The starting design was a nanobody directed at nucleoside 2-deoxyribosyltransferase from Calditrichota.

Target sequence: MLDEAKKMPLAYLAGAMEHAPDRGAAWRAEMAAFLTHELGHRVFNPCVEELNILRPEERAQLSAWKRSDLPRFREAVRKLIHTDLNTLLNEVDYVVCLWDRHVLRGGGTHGELTMAHYHGIPVYLVAGMPIPEISSWILGCTTEVFTDFGELKAYLRERYR

Starting nanobody: QVQLVESGGGMVQPGGSLRLSCAASGFDVRENYLSWVRRAPGKGPEWVSVITNERGTTSYADSVEGRFTISRDNAKNTLYLQMNSLKPEDTALYYCARLEFTYFRPKTYWGQGTQVTVSS

The predicted pose of the binder on its target:
């Protein structure tokens, strides 16, 4: 049994939030349960961390501010950006990313994968759309690509045995 | 402090129904992502369902979708899992969990679990 929590890998769960129907909560909850309970890994889940970074009133107002108060919107979103990127670049051992058509409307996941790759952080991507339709840039950022979460889980079990 | 107490398990015949409850204390169920996880005999934990914070969006594992329904009662600070059309393979110890992951130290709060046994 490992005695030191900081020795356990930290996974970053990247993928669509703003434009996903449930903000990507379900797949992140499922993956987080697998990573923590089966592998003993730590998880940075942006859906859950947002609850700790933004106040309830900020979360409720983001859509309205995006339309009518860009300075206030920017101030709130920068808290998310700074926390997520600082954690990704300084603490994270690998990224798990769901790449589906919902990420195409946003830019956050693109930036995260690019920065992870550039800094030598492994990127494990689950293709939620046909692989040939995924951006060449994004595929170039990946360490491994999987066709479903089952393949990814099997890979991680073997990798961290 | 943070506490989760499951109840409502029992023995039931295939095709039957059960409703599990999870009484939460020390935190507000509206401000947290809550899930049901099960552990079948000799197997590792399997995620079953999640309900998000105040939006209350729900999702289910393929094996239970259409048969199980997660819900919560904010006034009672309680999470529920309605299980219908139960099958022998649903036999497991069922836990509710509060999903709280931070980069400092991941912590999932668990109850003690409630046993569900589906057999004739």
């Amino acid at each position: 049994m490992l005695d030191e929590a900081k020795k356990m890998p930290l996974a970053y769960l990247a993928g669509a939030m703003e434009h996903a129907p449930d903000r990507g909560a379900a797949w992140r909850a499922e993956m987080a349960a697998f990573l923590t309970h089966e592998l003993g890994h730590r998880v940075f889940n942006p859906c859950v961390e947002e609850l700790n970074i933004l106040r309830p009133e900020e979360r409720a107002q983001l859509s309205a501010w995006k339309r009518s108060d860009l300075p206030r919107f920017r101030e709130a979103v920068r808290k998310l950006i700074h926390t997520d990127l600082n954690t990704l670049l300084n603490e994270v051992d690998y990224v798990v990313c769901l790449w589906d058509r919902h990420v195409l409307r946003g830019g956050g996941t693109h930036g995260e994968l690019t920065m992870a790759h550039y800094h030598g952080i492994p990127v494990y991507l689950v293709a939620g759309m046909p692989i040939p339709e995924i951006s060449s840039w994004i595929l170039g950022c990946t360490t491994e690509v999987f066709t479903d979460f089952g393949e990814l889980k099997a890979y991680l079990r073997e990798r961290y045995r | 402090q943070v506490q989760l107490v499951e109840s409502g398990g029992g023995m039931v015949q295939p095709g039957g129904s059960l409703r599990l409850s999870c009484a939460a204390s020390g935190f507000d169920v509206r401000e947290n992502y809550l899930s049901w996880v099960r552990r079948a005999p000799g197997k590792g934990p399997e995620w079953v369902s999640v309900i998000t914070n105040e939006r209350g969006t729900t999702s289910y594992a393929d094996s239970v979708e259409g048969r199980f329904t997660i819900s919560r009662d904010n006034a009672k600070n309680t999470l529920y899992l309605q299980m219908n059309s139960l099958k022998p393979e649903d036999t497991a110890l069922y836990y509710c969990a509060r999903l709280e992951f931070t980069y400092f130290r991941p912590k999932t709060y668990w109850g003690q679990g409630t046993q569900v046994t589906v057999s004739s």

All structures and changes in binding were predicted by computation, and none was measured. Numbering is sequential along each chain, not by an antibody scheme.

The nanobody lay along a target helix running from Ala25 to Glu38. Its framework residues Pro45 and Trp110 met target His37, and its Trp47 met target Glu30. From CDR2, Val50 rested on target Ala29. In CDR1, Tyr33 reached target Ala25 and the region around Val48, while Glu31 formed a salt bridge with target Arg59. CDR3 spread from the helix to a target strand carrying Arg42, Val43 and Phe44.

## Variant 1: threonine 57 to isoleucine

Binder Thr57, in CDR2, rested against target Asp22. Mutating it to isoleucine seemed to help predicted binding, and the variant became the current lead.

Ile57 kept that contact and added target Ala26, plausibly a good match for a nonpolar side chain. The pose also shifted: binder Ser35 gained a hydrogen bond to target His37, binder Trp47 gained a backbone hydrogen bond to target Glu38, and binder Tyr33 moved from target Ala25 and Leu51 to Ala29. The benefit may therefore have been partly indirect.

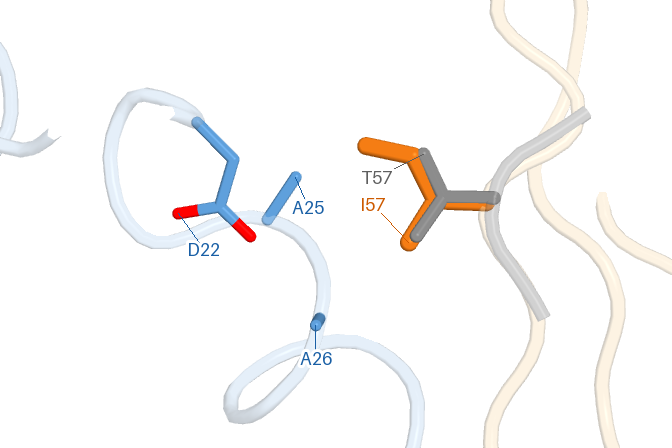
Threonine 57 to isoleucine, with the old binder laid onto the new pose, the old side chain gray, the new one orange, and target Asp22, Ala25 and Ala26 blue. Throughout, dashed lines are the polar contacts of just the one model drawn; the text follows the consensus of the predictions, so the two can differ.

## Variant 2: serine 59 to arginine

In the current lead, CDR2 residue Ser59 hydrogen-bonded to target Glu30. With arginine there, recognition of the target was predicted to improve, and the mutation was carried forward.

The arginine lay against target Ala26 and Glu30 and formed a salt bridge with the latter. Binder Trp47 also picked up target Phe34 and Glu38. A long, positive side chain probably suited this acidic spot on the helix.

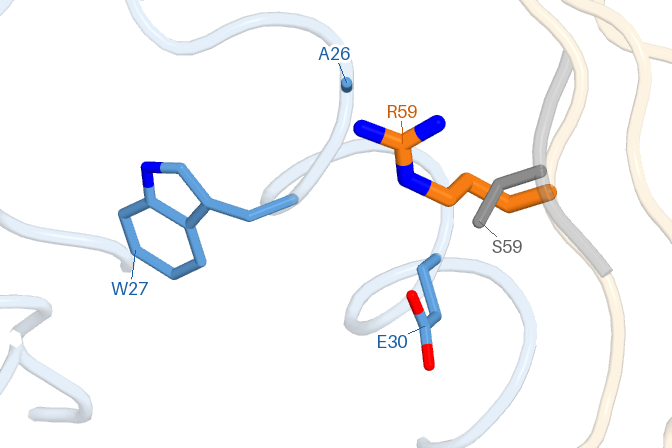
Serine 59 to arginine, with target Ala26, Trp27 and Glu30.

## Variant 3: valine 50 to tyrosine

Binder Val50 sat against target Ala29 and Ala33. When tyrosine took its place, the current lead was predicted to be the far better binder, so valine stayed.

The variant could not be placed on the target with confidence. The small alanines let the helix approach closely, probably leaving no room for an aromatic ring.

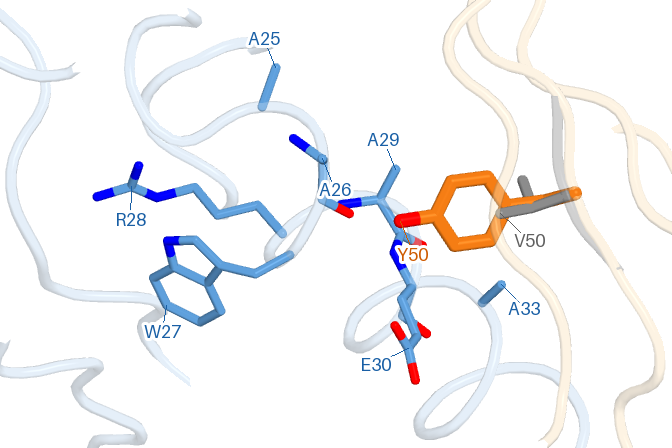
Valine 50 to tyrosine, laid onto the earlier design's pose, with target Ala25 through Glu30 and Ala33.

## Variant 4: leucine 99 to threonine

Binder Leu99, in CDR3, touched target Ala32 and Thr36. The computed effect of threonine was neutral for binding, and leucine was retained.

Thr99 hydrogen-bonded to target His37 instead, while binder Ser35 and Trp47 lost their packing against that histidine. The polar gain may have roughly offset the lost packing.

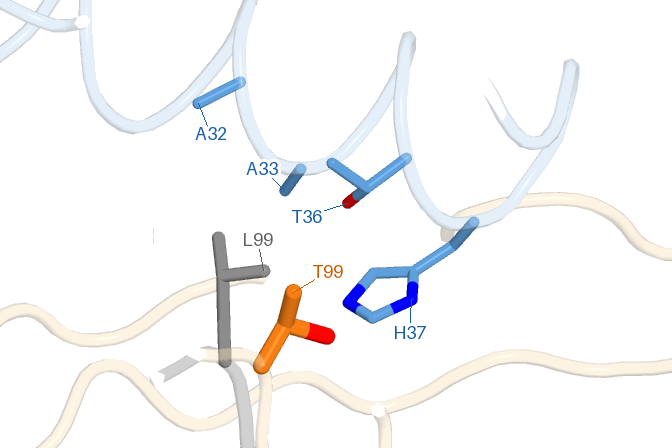
Leucine 99 to threonine, with target Ala32, Ala33, Thr36 and His37.

## Variant 5: serine 35 to threonine

Binder Ser35, in CDR1, lay against target His37 and hydrogen-bonded to it. For the nanobody carrying threonine, predicted association was on par with the current lead, which stayed unchanged.

Thr35 preserved both interactions, presumably because it kept a hydroxyl. Elsewhere, binder Tyr103 gained a hydrogen bond to target Glu91, but binder Trp47 and Val50 lost touch with target Phe34 and Ala33, respectively.

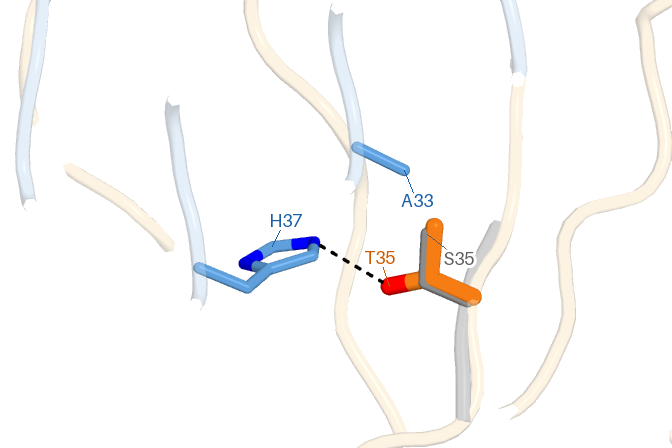
Serine 35 to threonine, with target Ala33 and His37.

## Variant 6: phenylalanine 101 to leucine

Binder Phe101, in CDR3, contacted target Ala32, Asn45 and Val48. Leucine appeared to help binding in the model, and this variant became the current lead.

Leu101 touched only target Val48. However, binder Tyr103 now met target Glu91 and hydrogen-bonded to it, and binder Pro45 reached target Glu38. Removing the bulky ring may have let the rest of the interface settle better.

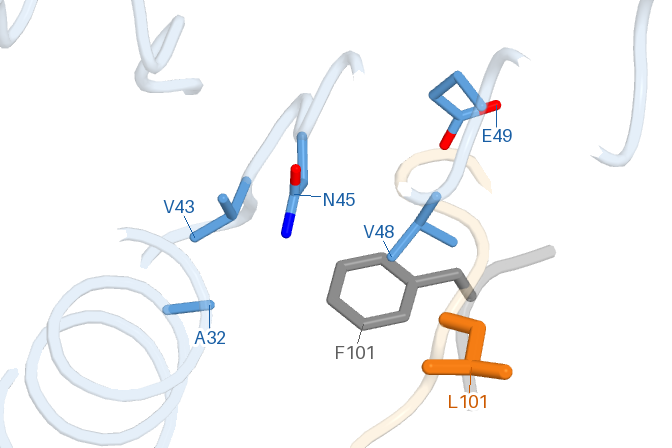
Phenylalanine 101 to leucine, with target Ala32, Val43, Asn45, Val48 and Glu49.

## Variant 7: tyrosine 103 to phenylalanine

Binder Tyr103, in CDR3, nestled among target Leu10, Phe44, Thr87 and Glu91, hydrogen-bonding to the last. With phenylalanine substituted, recognition was expected to deteriorate, and tyrosine was kept.

Phe103 still met target Leu10 and Phe44 and gained a backbone hydrogen bond to Glu49, but it lost Thr87 and Glu91. Binder Pro45 also left target Glu38. The missing hydroxyl had probably tied the ring to the polar edge of this hydrophobic patch.

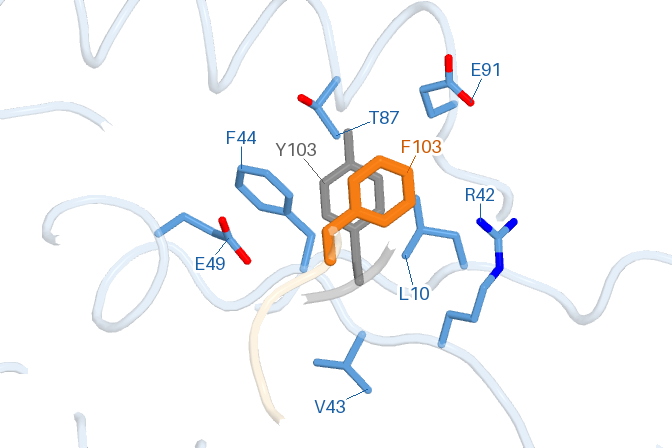
Tyrosine 103 to phenylalanine, with target Leu10, Arg42, Val43, Phe44, Glu49, Thr87 and Glu91.

## Variant 8: tyrosine 33 to methionine

Binder Tyr33 leaned on target Ala29. Set against the methionine variant, the current lead was the better predicted binder by a wide margin and was retained.

Met33 still touched target Ala29, so the local contacts did not explain the drop. Farther away, binder Tyr103 lost target Glu91, and binder Leu99 traded target Ala33 for His37. The rigid ring may have braced CDR3 in a way that flexible methionine could not.

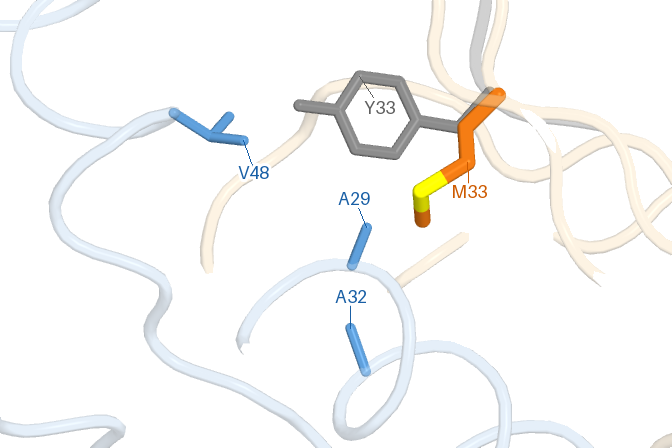
Tyrosine 33 to methionine, with target Ala29, Ala32 and Val48.

## Variant 9: arginine 55 to glutamate

Binder Arg55, in CDR2, only grazed target Asp22 and Ala25. The modelled effect of glutamate on binding was neutral, and arginine remained.

Glu55 made no lasting contact with the target. Tolerance of a charge reversal suggested a position at the rim, largely exposed to solvent.

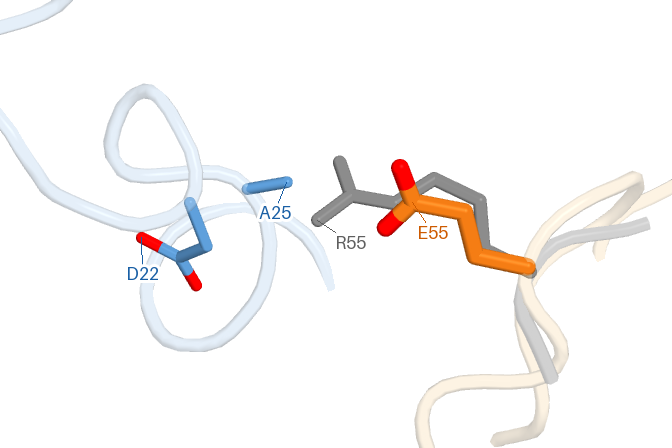
Arginine 55 to glutamate, with target Asp22 and Ala25.

## Variant 10: threonine 108 to serine

Binder Thr108, in CDR3, brushed target Thr36 and His37. With serine there, computed association was about level with the current lead, and the mutation was not adopted.

Ser108 had no consistent partner, and binder Tyr103 lost contact with target Thr87. The threonine's methyl group apparently contributed little.

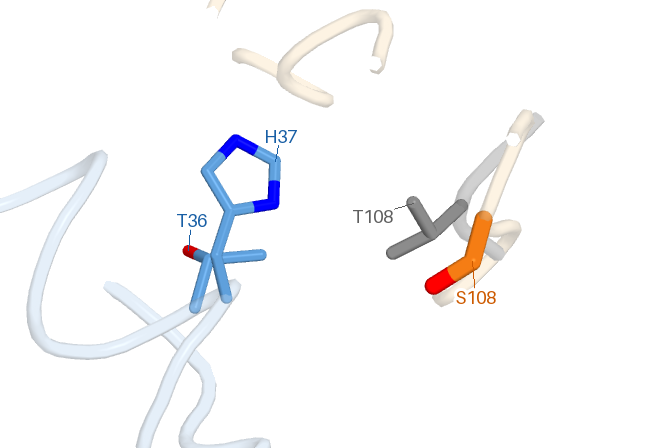
Threonine 108 to serine, with target Thr36 and His37.

## Variant 11: valine 50 to serine

Binder Val50 still lay on target Ala29 and Ala33. Serine seemed to hurt predicted binding severely and was set aside.

No reliable pose emerged. A small polar side chain probably left the alanines poorly covered and placed a hydroxyl in nonpolar surroundings. Together with the tyrosine result, this suggested a need for a compact hydrophobic residue.

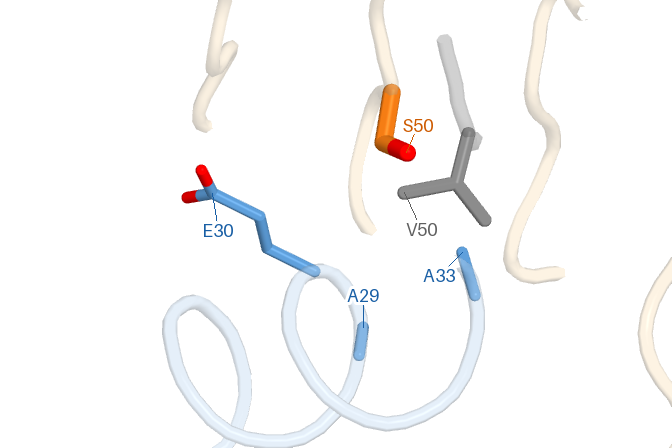
Valine 50 to serine, with target Ala29, Glu30 and Ala33.

## Variant 12: glutamate 100 to proline

Binder Glu100, in CDR3, had no stable contact with the target. With proline in its place, recognition was predicted to improve, and the variant became the current lead.

Pro100 only skimmed target Thr36, but its neighbours adjusted. Binder Leu101 and Tyr103 gained backbone hydrogen bonds to target Asn52 and Glu49, respectively, and binder Leu99 exchanged target Ala32 for His37. Proline restricts the backbone and may have held the loop in a useful shape. Removing a negative charge near an acidic surface could also have helped.

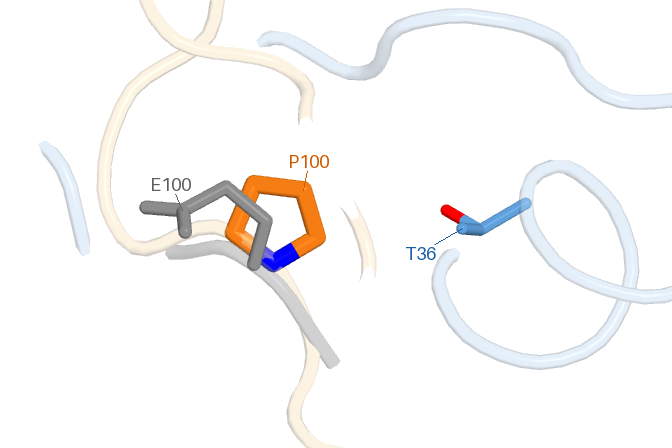
Glutamate 100 to proline, with target Thr36.

## Variant 13: leucine 99 to proline

Binder Leu99 now contacted target Ala33, Thr36 and His37. The proline variant was predicted to roughly match the current lead as a binder, and leucine stayed.

Pro99 kept only target His37, and binder Leu101 lost its backbone hydrogen bond to target Asn52. As with threonine, the result implied that leucine's broader packing was dispensable.

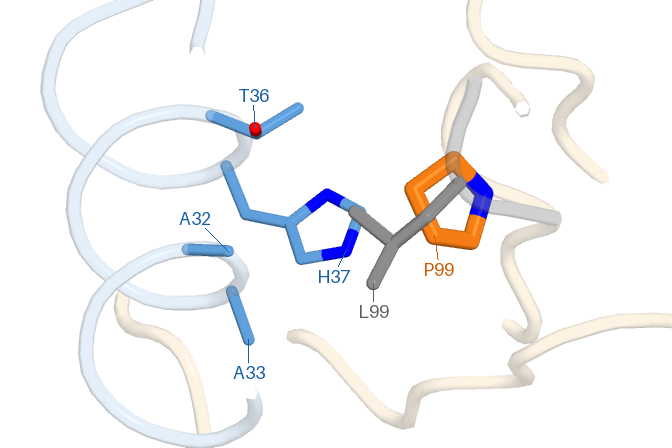
Leucine 99 to proline, with target Ala32, Ala33, Thr36 and His37.

## Variant 14: leucine 101 to aspartate

Binder Leu101 touched target Val48 and made a backbone hydrogen bond to target Asn52. Aspartate was computed to be neutral for binding and was not carried forward.

Asp101 lost the packing but kept the hydrogen bond, while binder Thr102 gained one to target Glu49. This fitted the idea that leucine's earlier benefit came more from shedding the phenyl ring than from its own hydrophobic contact.

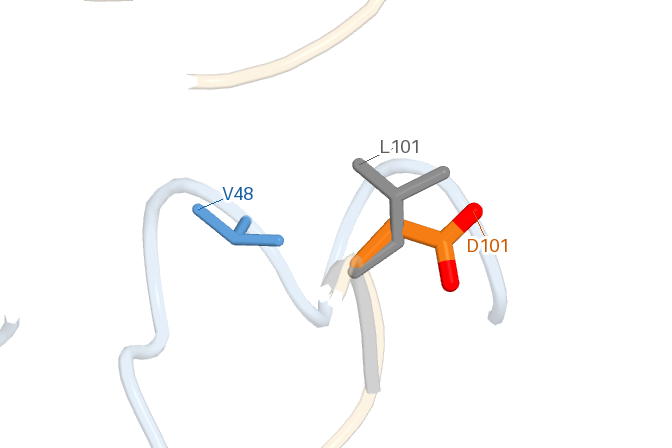
Leucine 101 to aspartate, with target Val48.

## Variant 15: proline 100 to aspartate

Binder Pro100 made only glancing contact with target Thr36. For the nanobody carrying aspartate, predicted association was strongly disfavored relative to the current lead, so proline was kept.

Asp100 found no steady partner. Binder Leu101 lost its bond to target Asn52, binder Tyr33 lost target Val48, and binder Leu99 slipped from target His37 back to Ala32. Both acidic residues thus fared worse than proline, consistent with an effect of loop shape, charge or both.

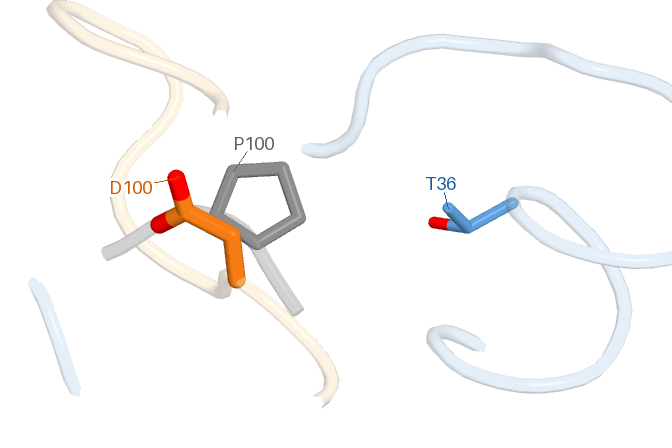
Proline 100 to aspartate, with target Thr36.

## The best design and what the target favored

Variant 12 was the best overall. It combined threonine 57 to isoleucine, serine 59 to arginine, phenylalanine 101 to leucine and glutamate 100 to proline. Its predicted binding was far better than the starting design's, and its interface was modelled with confidence.

Final nanobody: QVQLVESGGGMVQPGGSLRLSCAASGFDVRENYLSWVRRAPGKGPEWVSVITNERGITRYADSVEGRFTISRDNAKNTLYLQMNSLKPEDTALYYCARLPLTYFRPKTYWGQGTQVTVSS

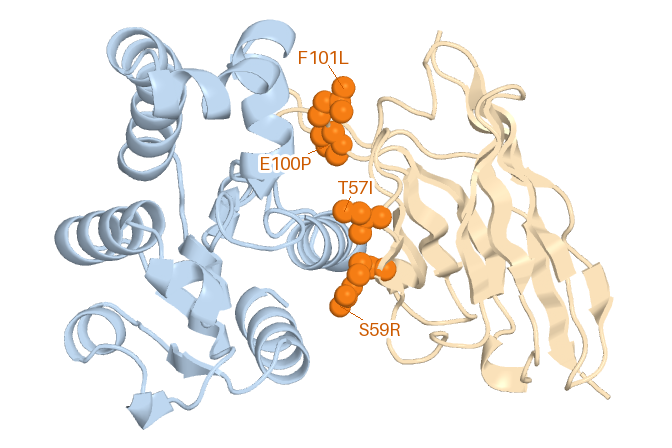
The final complex, with the target pale blue, the binder pale orange and the side chains that differ from the start as orange spheres.

The predictions favored a close nonpolar fit over target Ala26, Ala29 and Ala33, supplied by the binder's aliphatic Ile57, compact Val50 and aromatic Tyr33, with binder Arg59 pairing with target Glu30. Binder Trp47 stretched along the same helix, and binder Ser35, Val37, Pro45 and Trp110 surrounded target His37, although the framework positions were never varied.

In CDR3, the predictions favored proline at 100, something smaller than phenylalanine at 101, and tyrosine at 103, with its ring on target Leu10 and Phe44 and its hydroxyl available to target Glu91. Binder positions 35, 55, 99 and 108 tolerated the mutations tried. The choices to avoid, by these predictions, were a bulky or small polar residue at binder position 50, methionine at 33, an acidic residue at 100 and loss of the hydroxyl at 103.